# Minibinder designs against a family 19 glycoside hydrolase

The starting design was a helical minibinder of 71 residues, modelled against a glycoside hydrolase family 19 protein from Sphingomonadaceae.

Target: MSGFQKLMDAATAAFNRVAPVKRDYTPEPQYPRLIAMIDVDLLRVACPERTREQLEPWVEPIRKACQRFGIDNVRRIAGFISQMAHESSLIPGREENLNYSAKRLTQVWPSRFPNIAAAEPYARNPEKLANRVYANRMGNGPENSGDGWKFRGVGPGQLTGRDNMTRFAKAMGLTVDQALAFIRTIEGGVMSFAWFWSVNDLNRLADTPGVTDETRRINGGTHGLADRKARFDRTVAALLARGA

Starting design: MKALEDVAKFLNRLWQRYPAIASDFMDMIEKKIKAGDLDLKDDLEEIKRRLKEAGLDYDKEIEELKRKLEE

A model of the two together, with the target as the first chain:
């Protein structure tokens, strides 16, 4: 194992070291007041590209995840919903699309595919490609293990890699195979993004003004910041208009 | 060493969102370090260029990493 691979492994461990703060919820009120304000109309404000019918099944899962992970004030709720909507448009069960042309392969992975001839065996073959390019990264086994395909990006946050899925599975009390199926449901997808939100300390960042710090935490930079901010601002305004 | 740790953290964050392009960057950096070459300035410039071609603006993050490598 190279010294750089040891640094990557340590960065992965540090990335996932913050355990989520779980609160025992009280059984009397099902949801705190602000979480109860999450309804299909609020989701439409954050995610106007989806219909009410498409968004309605997300309401209860989002309320549950917010309660479980303490996403329970205006900024946290608006941040969580807006960032998840930006990442996914709240489309359930999204899987990474690895169906690249040979030319595109040389552009994305010039180190692996320096020319068309090298890329041709993997062109328009997502499974073979995933197993090649994700081998031995993020807890994946070698190319012949099938792990690159099995643990390709999935869910609203595009959770990728065996290590990430294993940590999510543990947080949910599931086997890895159960978590792979669960994350493809609306509930499992929402829980996966809320778990990611929690282990990345995003409640604390959301308590500060703006969405820049959350955006950097989520994607390592400010890409998409304008859209994330627009969704956030609309969602905050909608919550405040309801008496939040 | 801290600078290399920061490069690893950046690539880990990039993986969480853009694993396809990040996986090639990890291969590029690992190959360079295995060859005993810790001068990553040109590699970081190439990473910045490829991120821009993919429509991803990480200029600030890359310039900060380059600055830390010079320390």
């Amino acid at each position: 194992m190279s010294g750089f691979q040891k640094l990557m492994d340590a960065a992965t461990a540090a990335f996932n070291r913050v355990a989520p703060v779980k609160r025992d919820y009280t059984p009397e009120p099902q949801y705190p007041r602000l979480i109860a304000m999450i309804d299909v109309d609020l989701l439409r404000v954050a995610c106007p590209e989806r219909t009410r019918e498409q968004l309605e099944p997300w309401v209860e899962p989002i309320r549950k995840a917010c309660q479980r992970f303490g996403i329970d004030n205006v900024r946290r709720i608006a941040g969580f919903i807006s960032q998840m909507a930006h990442e996914s448009s709240l489309i359930p069960g999204r899987e990474e699309n690895l169906n690249y042309s040979a030319k595109r392969l040389t552009q994305v992975w010039p180190s692996r595919f320096p020319n068309i001839a090298a890329a041709e065996p993997y062109a328009r073959n997502p499974e073979k490609l995933a197993n090649r390019v994700y081998a031995n990264r993020m807890g994946n086994g070698p190319e012949n293990s099938g792990d690159g395909w099995k643990f390709r990006g999935v869910g609203p946050g595009q959770l990728t890699g065996r290590d990430n899925m294993t940590r999510f599975a543990k947080a949910m009390g599931l086997t890895v195979d159960q978590a792979l199926a669960f994350i493809r449901t609306i509930e499992g997808g929402v829980m996966s993004f809320a778990w990611f939100w929690s282990v990345n300390d995003l409640n604390r960042l959301a308590d500060t003004p703006g969405v820049t710090d959350e955006t950097r935490r989520i994607n390592g930079g400010t890409h998409g910041l304008a859209d994330r901010k627009a969704r956030f601002d609309r969602t905050v305004a909608a919550l405040l208009a309801r008496g939040a | 060493m801290k600078a290399l740790e920061d490069v690893a953290k950046f690539l880990n964050r990039l993986w969480q969102r853009y694993p396809a392009i990040a996986s090639d960057f990890m291969d590029m950096i690992e190959k360079k370090i295995k060859a005993g070459d810790l001068d990553l300035k040109d590699d970081l410039e190439e990473i910045k260029r490829r991120l821009k071609e993919a429509g991803l603006d990480y200029d600030k993050e890359i310039e900060e990493l380059k600055r830390k490598l010079e320390e």

All structures and binding outcomes here were computed, not measured.

The binder sat mainly on its first two helices. Its W15 lay against target Y134, R137, M138 and T160, and its A20, S23 and D24 met target W109. Binder R17 paired with target E87, D27 with target R112 and R137, and E61 with target R216. Both helices also touched the target's N-terminal segment. Each design was compared with the reference, meaning the best design up to that point.

## 1. W15->P + Y58->T

The sequence containing W15->P + Y58->T was predicted to bind far more loosely than the starting design. No reliable pose emerged. Binder W15 had hydrogen-bonded to the backbone of target T160, and binder Y58 to that of target N219. Both rings were removed, and proline may also have distorted helix 1.

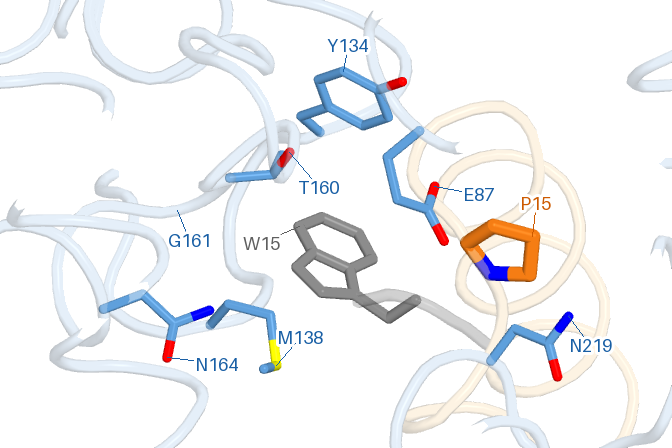
W15->P laid onto the earlier pose, with the old side chain gray, the new one orange and target residues, including Y134, M138 and T160, blue. Each close-up shows one of several predicted models, with close polar atoms joined by dashes; a bond that most other predictions lack is treated as absent in the text.

## 2. L4->Y + F10->E

For the L4->Y + F10->E variant, predicted binding deteriorated sharply, and the binder could not be placed with confidence. Its L4 and F10 had only grazed target L7 and G220, respectively, so contacts explained little. A charge replacing phenylalanine may have disturbed the binder's own packing.

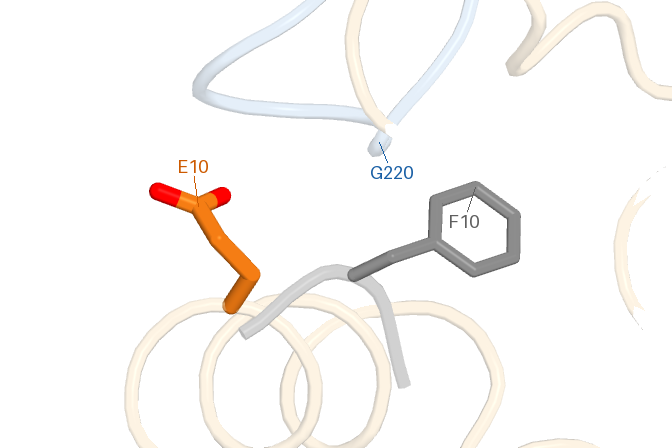
F10->E near target G220.

## 3. V7->I + F25->L

The computed binding call for V7->I + F25->L was an improvement, and this design became the reference. Neither position, in helices 1 and 2, held a steady target contact before or after. Binder L4 gained packing on target L7, while a few contacts elsewhere lapsed. Both replacements were hydrophobic and may have adjusted how the helices fitted together.

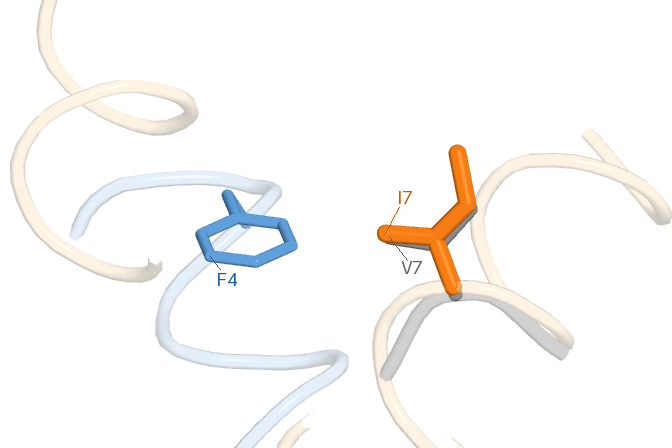
V7->I near target F4.

## 4. E30->L + K31->T

The E30->L + K31->T variant's predicted grip was much looser than the reference's. In helix 2, binder E30 had formed a salt bridge with target R137 and a hydrogen bond with target S2. Leucine could make neither and only brushed R137. Binder T31 also lost the lysine's hydrogen bond to the target S111 backbone, so either replacement could have been costly.

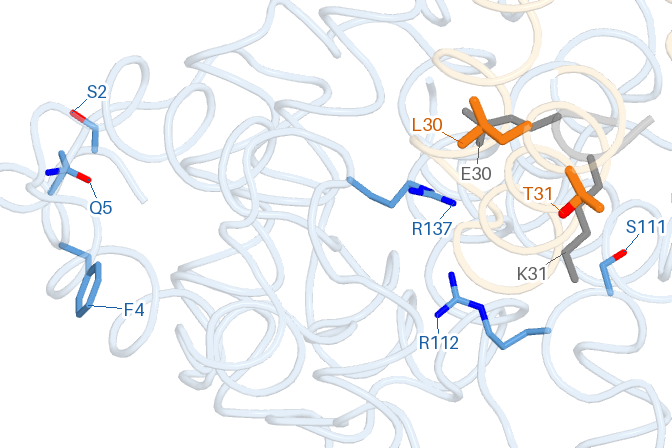
E30->L + K31->T with target S2, S111 and R137.

## 5. N12->F + M28->Q

In summary, N12->F + M28->Q was a large predicted setback. Binder F12 packed against target A11, T12, F15 and M138 but gave up the asparagine's hydrogen bond to T12. Binder R13 and Q16 lost contact with target F15, suggesting that the ring crowded its neighbors. Binder position 28 only skimmed target S111 in either form.

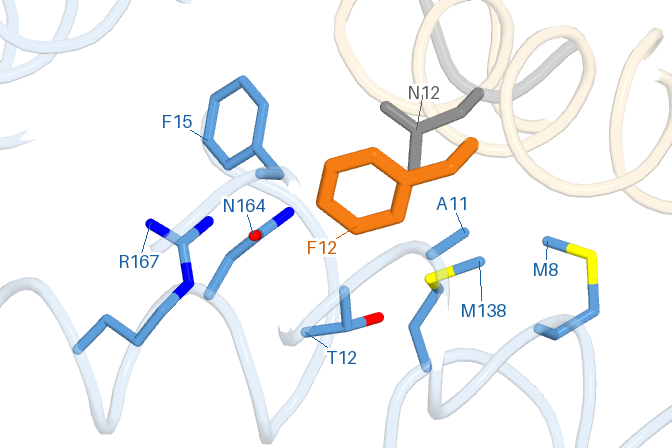
N12->F among target A11, T12, F15 and M138.

## 6. D24->E + E30->L

With D24->E + E30->L, the binder was expected to bind far less avidly, and it had no dependable pose. Binder D24 had hydrogen-bonded to target S111 and the R112 backbone. Glutamate kept the charge but may have been too long for that loop. The other replacement again removed the acid facing target R137.

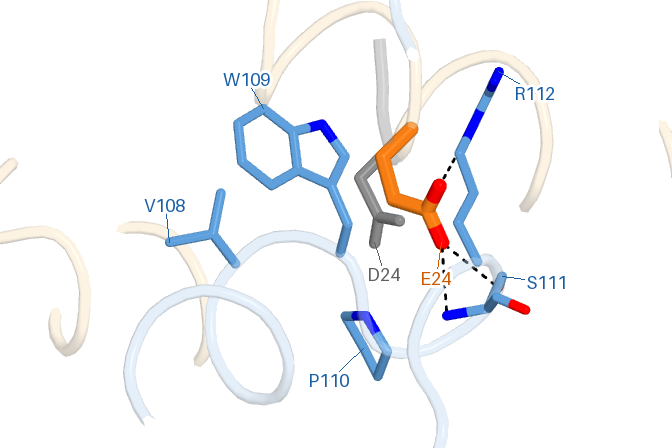
D24->E beside target W109, S111 and R112.

## 7. S23->A + I29->V

The sequence containing S23->A + I29->V bound far more loosely in the model. Binder A23 still packed on target Y134 but lacked the hydroxyl that had hydrogen-bonded to target W109. The shorter binder V29 no longer reached target F4. Both trims to helix 2 cost a contact, and their effects could not be separated.

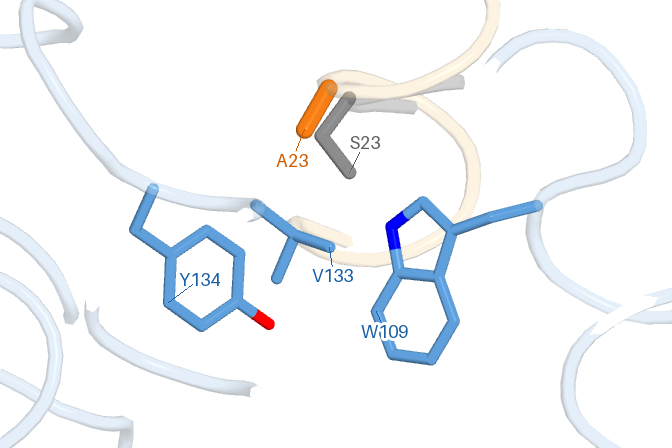
S23->A beside target W109 and Y134.

## 8. E5->K + M26->L

For the E5->K + M26->L variant, computed binding worsened greatly. Binder M26 had spanned target M8 and R137, whereas the shorter, branched leucine kept only R137. Binder position 5 lost a faint contact with target L7. The hydrogen bond from binder W15 to target T160 also disappeared, perhaps because the binder sat differently.

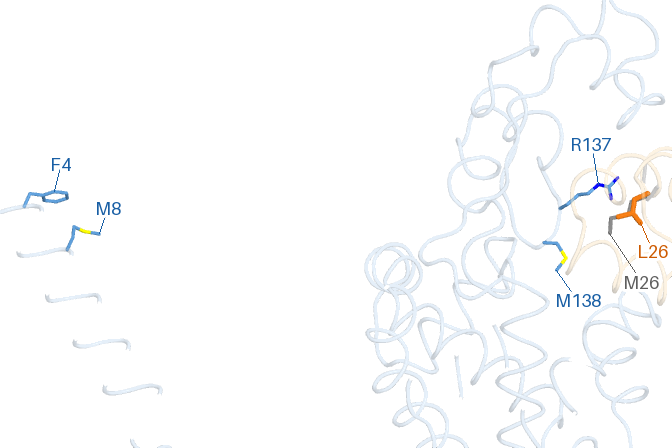
M26->L with target M8 and R137.

## 9. Y18->H + D24->P

The predicted call for Y18->H + D24->P was much weaker binding than the reference. Binder P24 packed on target V108 and W109 but made none of the aspartate's hydrogen bonds, and may have strained helix 2. Nearby, binder A20 lost its backbone bond to target W109. Binder loop position 18 stayed at the fringe of target N219.

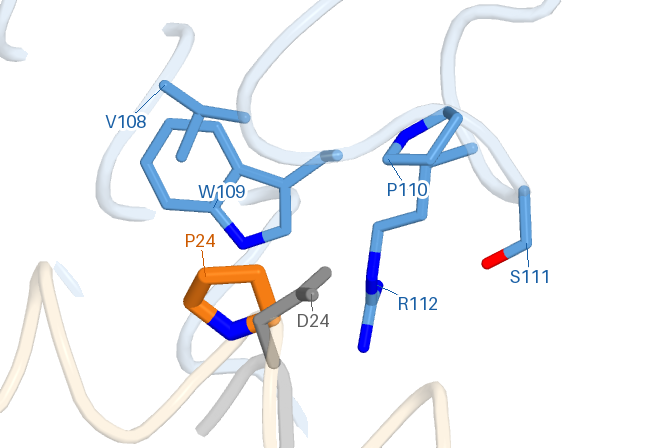
D24->P against target V108 and W109.

## 10. A8->R + I29->V

The modelled grip of the A8->R + I29->V variant was far looser than before. Binder A8 had rested on target L7, a hydrophobic spot probably ill suited to arginine, which made no lasting contact. Binder V29 again missed target F4. Binder L4, L11 and N12 also lost packing on the target's N-terminal segment.

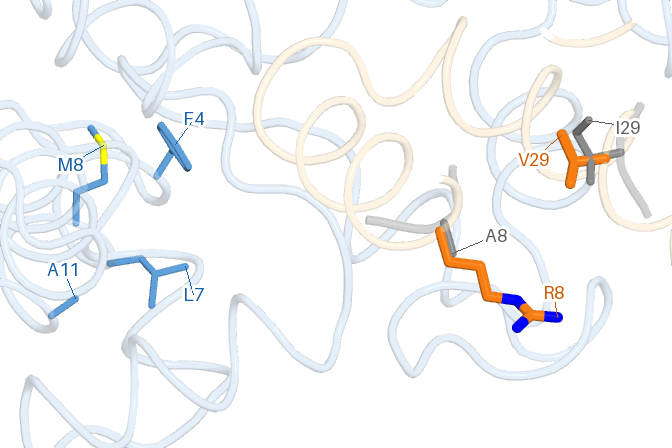
A8->R + I29->V with target F4, L7, M8 and A11.

## 11. N12->K + Q16->W

Overall, N12->K + Q16->W was a predicted setback. Binder K12 lost the asparagine's contacts with target A11 and T12. Binder W16 packed on target L159, N164, W195 and F196 but dropped the glutamine's hydrogen bond to N164. The wider packing apparently did not repay the lost polar contacts in helix 1.

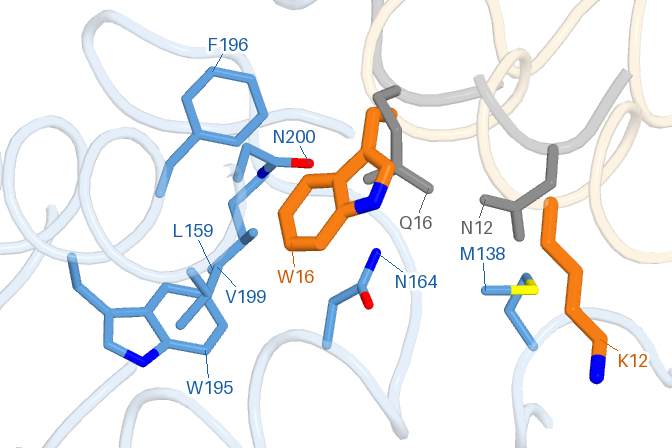
Q16->W + N12->K with target M138, L159, N164, W195 and F196.

## 12. L14->I + L56->I

With L14->I + L56->I, the binder was predicted to bind much less avidly. Binder L56, in a loop, had packed on target H223, whereas both isoleucines merely grazed target G220. Some contacts formed elsewhere, but binder W15 lost its bond to target T160. Moving a side-chain branch next to the backbone may have shifted the fit.

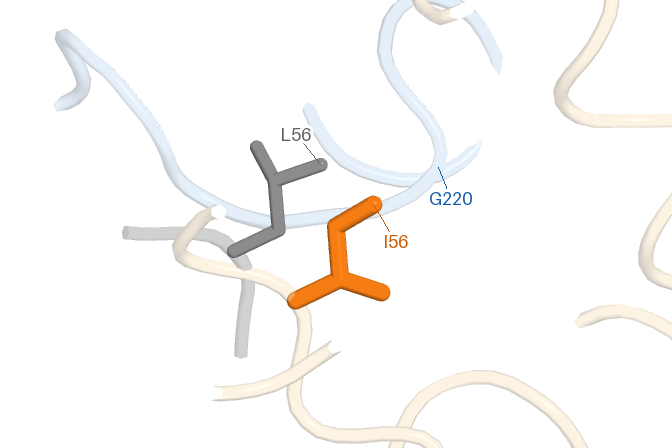
L56->I near target G220, with the old binder laid onto the new pose.

## 13. L14->Q + A20->M

The sequence containing L14->Q + A20->M was computed to bind far more loosely. Binder Q14 gained a hydrogen bond to the target N219 backbone, and binder M20 reached target L98, L129 and V133. However, the binder's A20 backbone bond to target Y134 was gone, as were S23's contacts with target W109 and Y134. The methionine may have wedged helix 2 away.

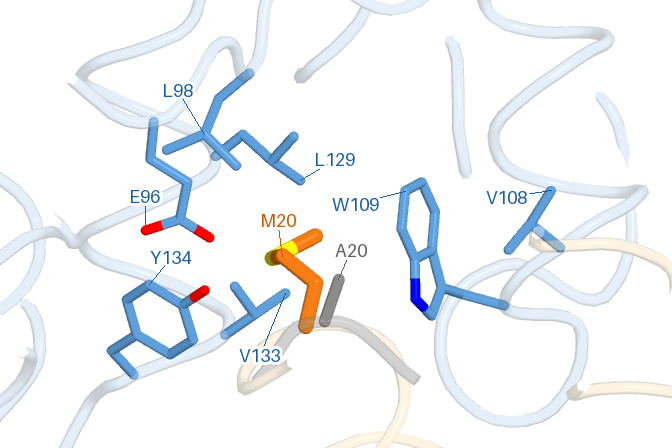
A20->M among target L98, W109, L129, V133 and Y134.

## 14. D24->S + R50->Y

For the D24->S + R50->Y variant, predicted binding improved, and it became the reference, carrying I7 and L25 along. Binder D24 had bonded to target S111 and R112, while binder R50, in helix 3, had met target P110 and S111. Both new residues hydrogen-bonded to the target V108 backbone instead, and binder S24 kept the packing on target W109. Neutral hydroxyls may have suited this stretch of backbone, though neither replacement was tested alone.

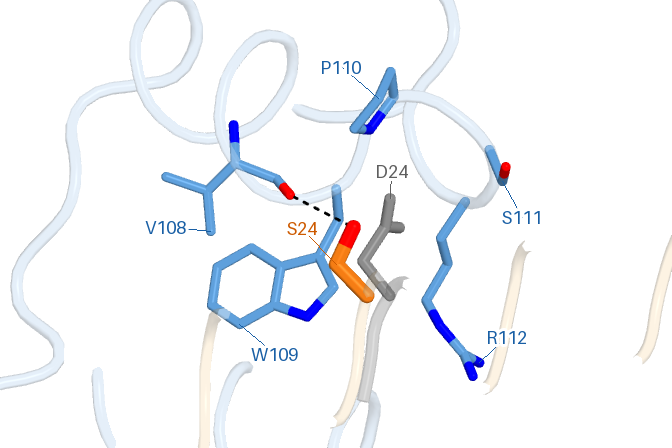
D24->S beside target V108, W109 and S111.

## 15. S23->A + Y58->L

The computed call for S23->A + Y58->L was greatly weakened binding relative to the new reference. Alanine again removed the binder's hydrogen bond from position 23 to target W109. Binder L58 could not bond to the target N219 backbone and hardly reached target G220 and G221, flat glycines that had probably suited the tyrosine ring.

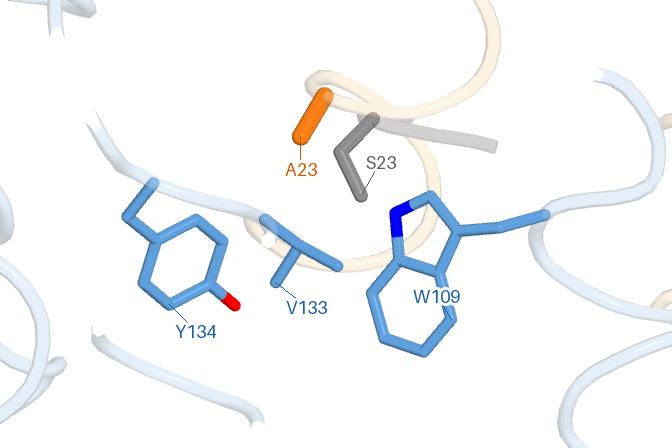
S23->A with target W109, V133 and Y134.

## 16. Y18->F + A20->R

The Y18->F + A20->R variant's expected grip was much looser than the reference's. Binder F18 packed on target N219, and binder R20 formed a salt bridge with target E96 and a hydrogen bond with target Y100. Yet, as with methionine, position 20 lost its backbone bond to target Y134, and binder Q16 released target N164. Bulk there may have outweighed the new contacts.

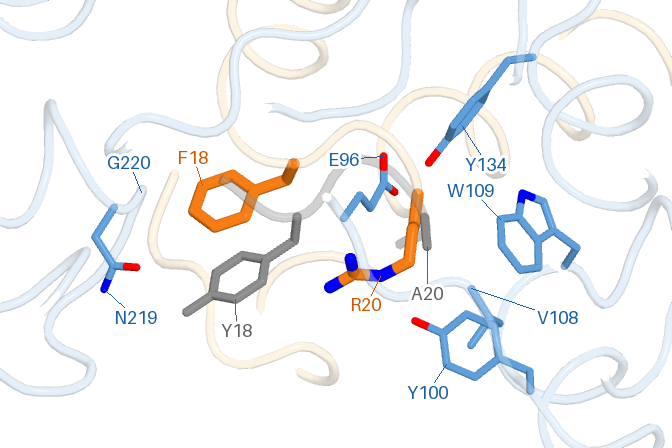
A20->R + Y18->F with target E96, Y100, W109 and N219.

## The final design

The best design was number 14, combining V7->I + F25->L + D24->S + R50->Y. It had a confidently modelled interface and was predicted to bind better than the start.

Final design: MKALEDIAKFLNRLWQRYPAIASSLMDMIEKKIKAGDLDLKDDLEEIKRYLKEAGLDYDKEIEELKRKLEE

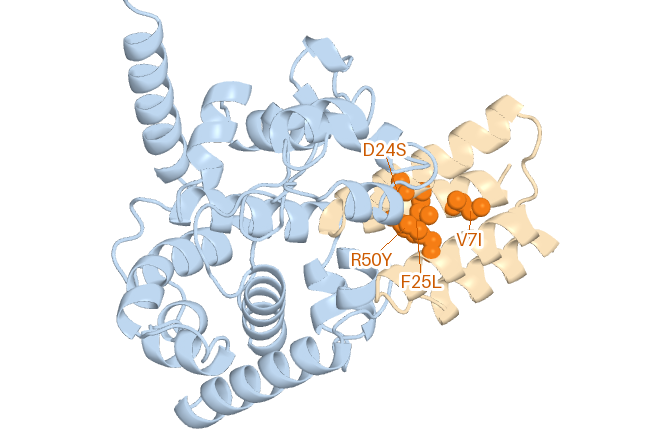
The whole final complex, with the target pale blue, the binder pale orange and the side chains that differ from the start as orange spheres.

## What the target wanted

Replacements always came in pairs, so single-position preferences remained inferences. The predictions favored a binder with tryptophan at 15 against target Y134, R137, M138 and T160, and small residues facing target W109: alanine at 20 and serine at 23 and 24. Binder S24 and Y50 together offered hydroxyls to the target V108 backbone, while Y58 lay along target N219 to G221 and L56 met target H223.

Around these, the favored design kept binder Q16 bonded to target N164, R17 paired with target E87, and acids at 27, 30 and 61 facing target R112, R137 and R216. It also had aliphatic I7 and L25 away from the interface.

The predictions argued against prolines at binder positions 15 and 24, bulky residues at 12 and 20, shortening M26 or I29, and trading hydrogen bonds or salt bridges for hydrophobic side chains. Extra contacts at a replaced position often came with losses nearby and weaker predicted binding.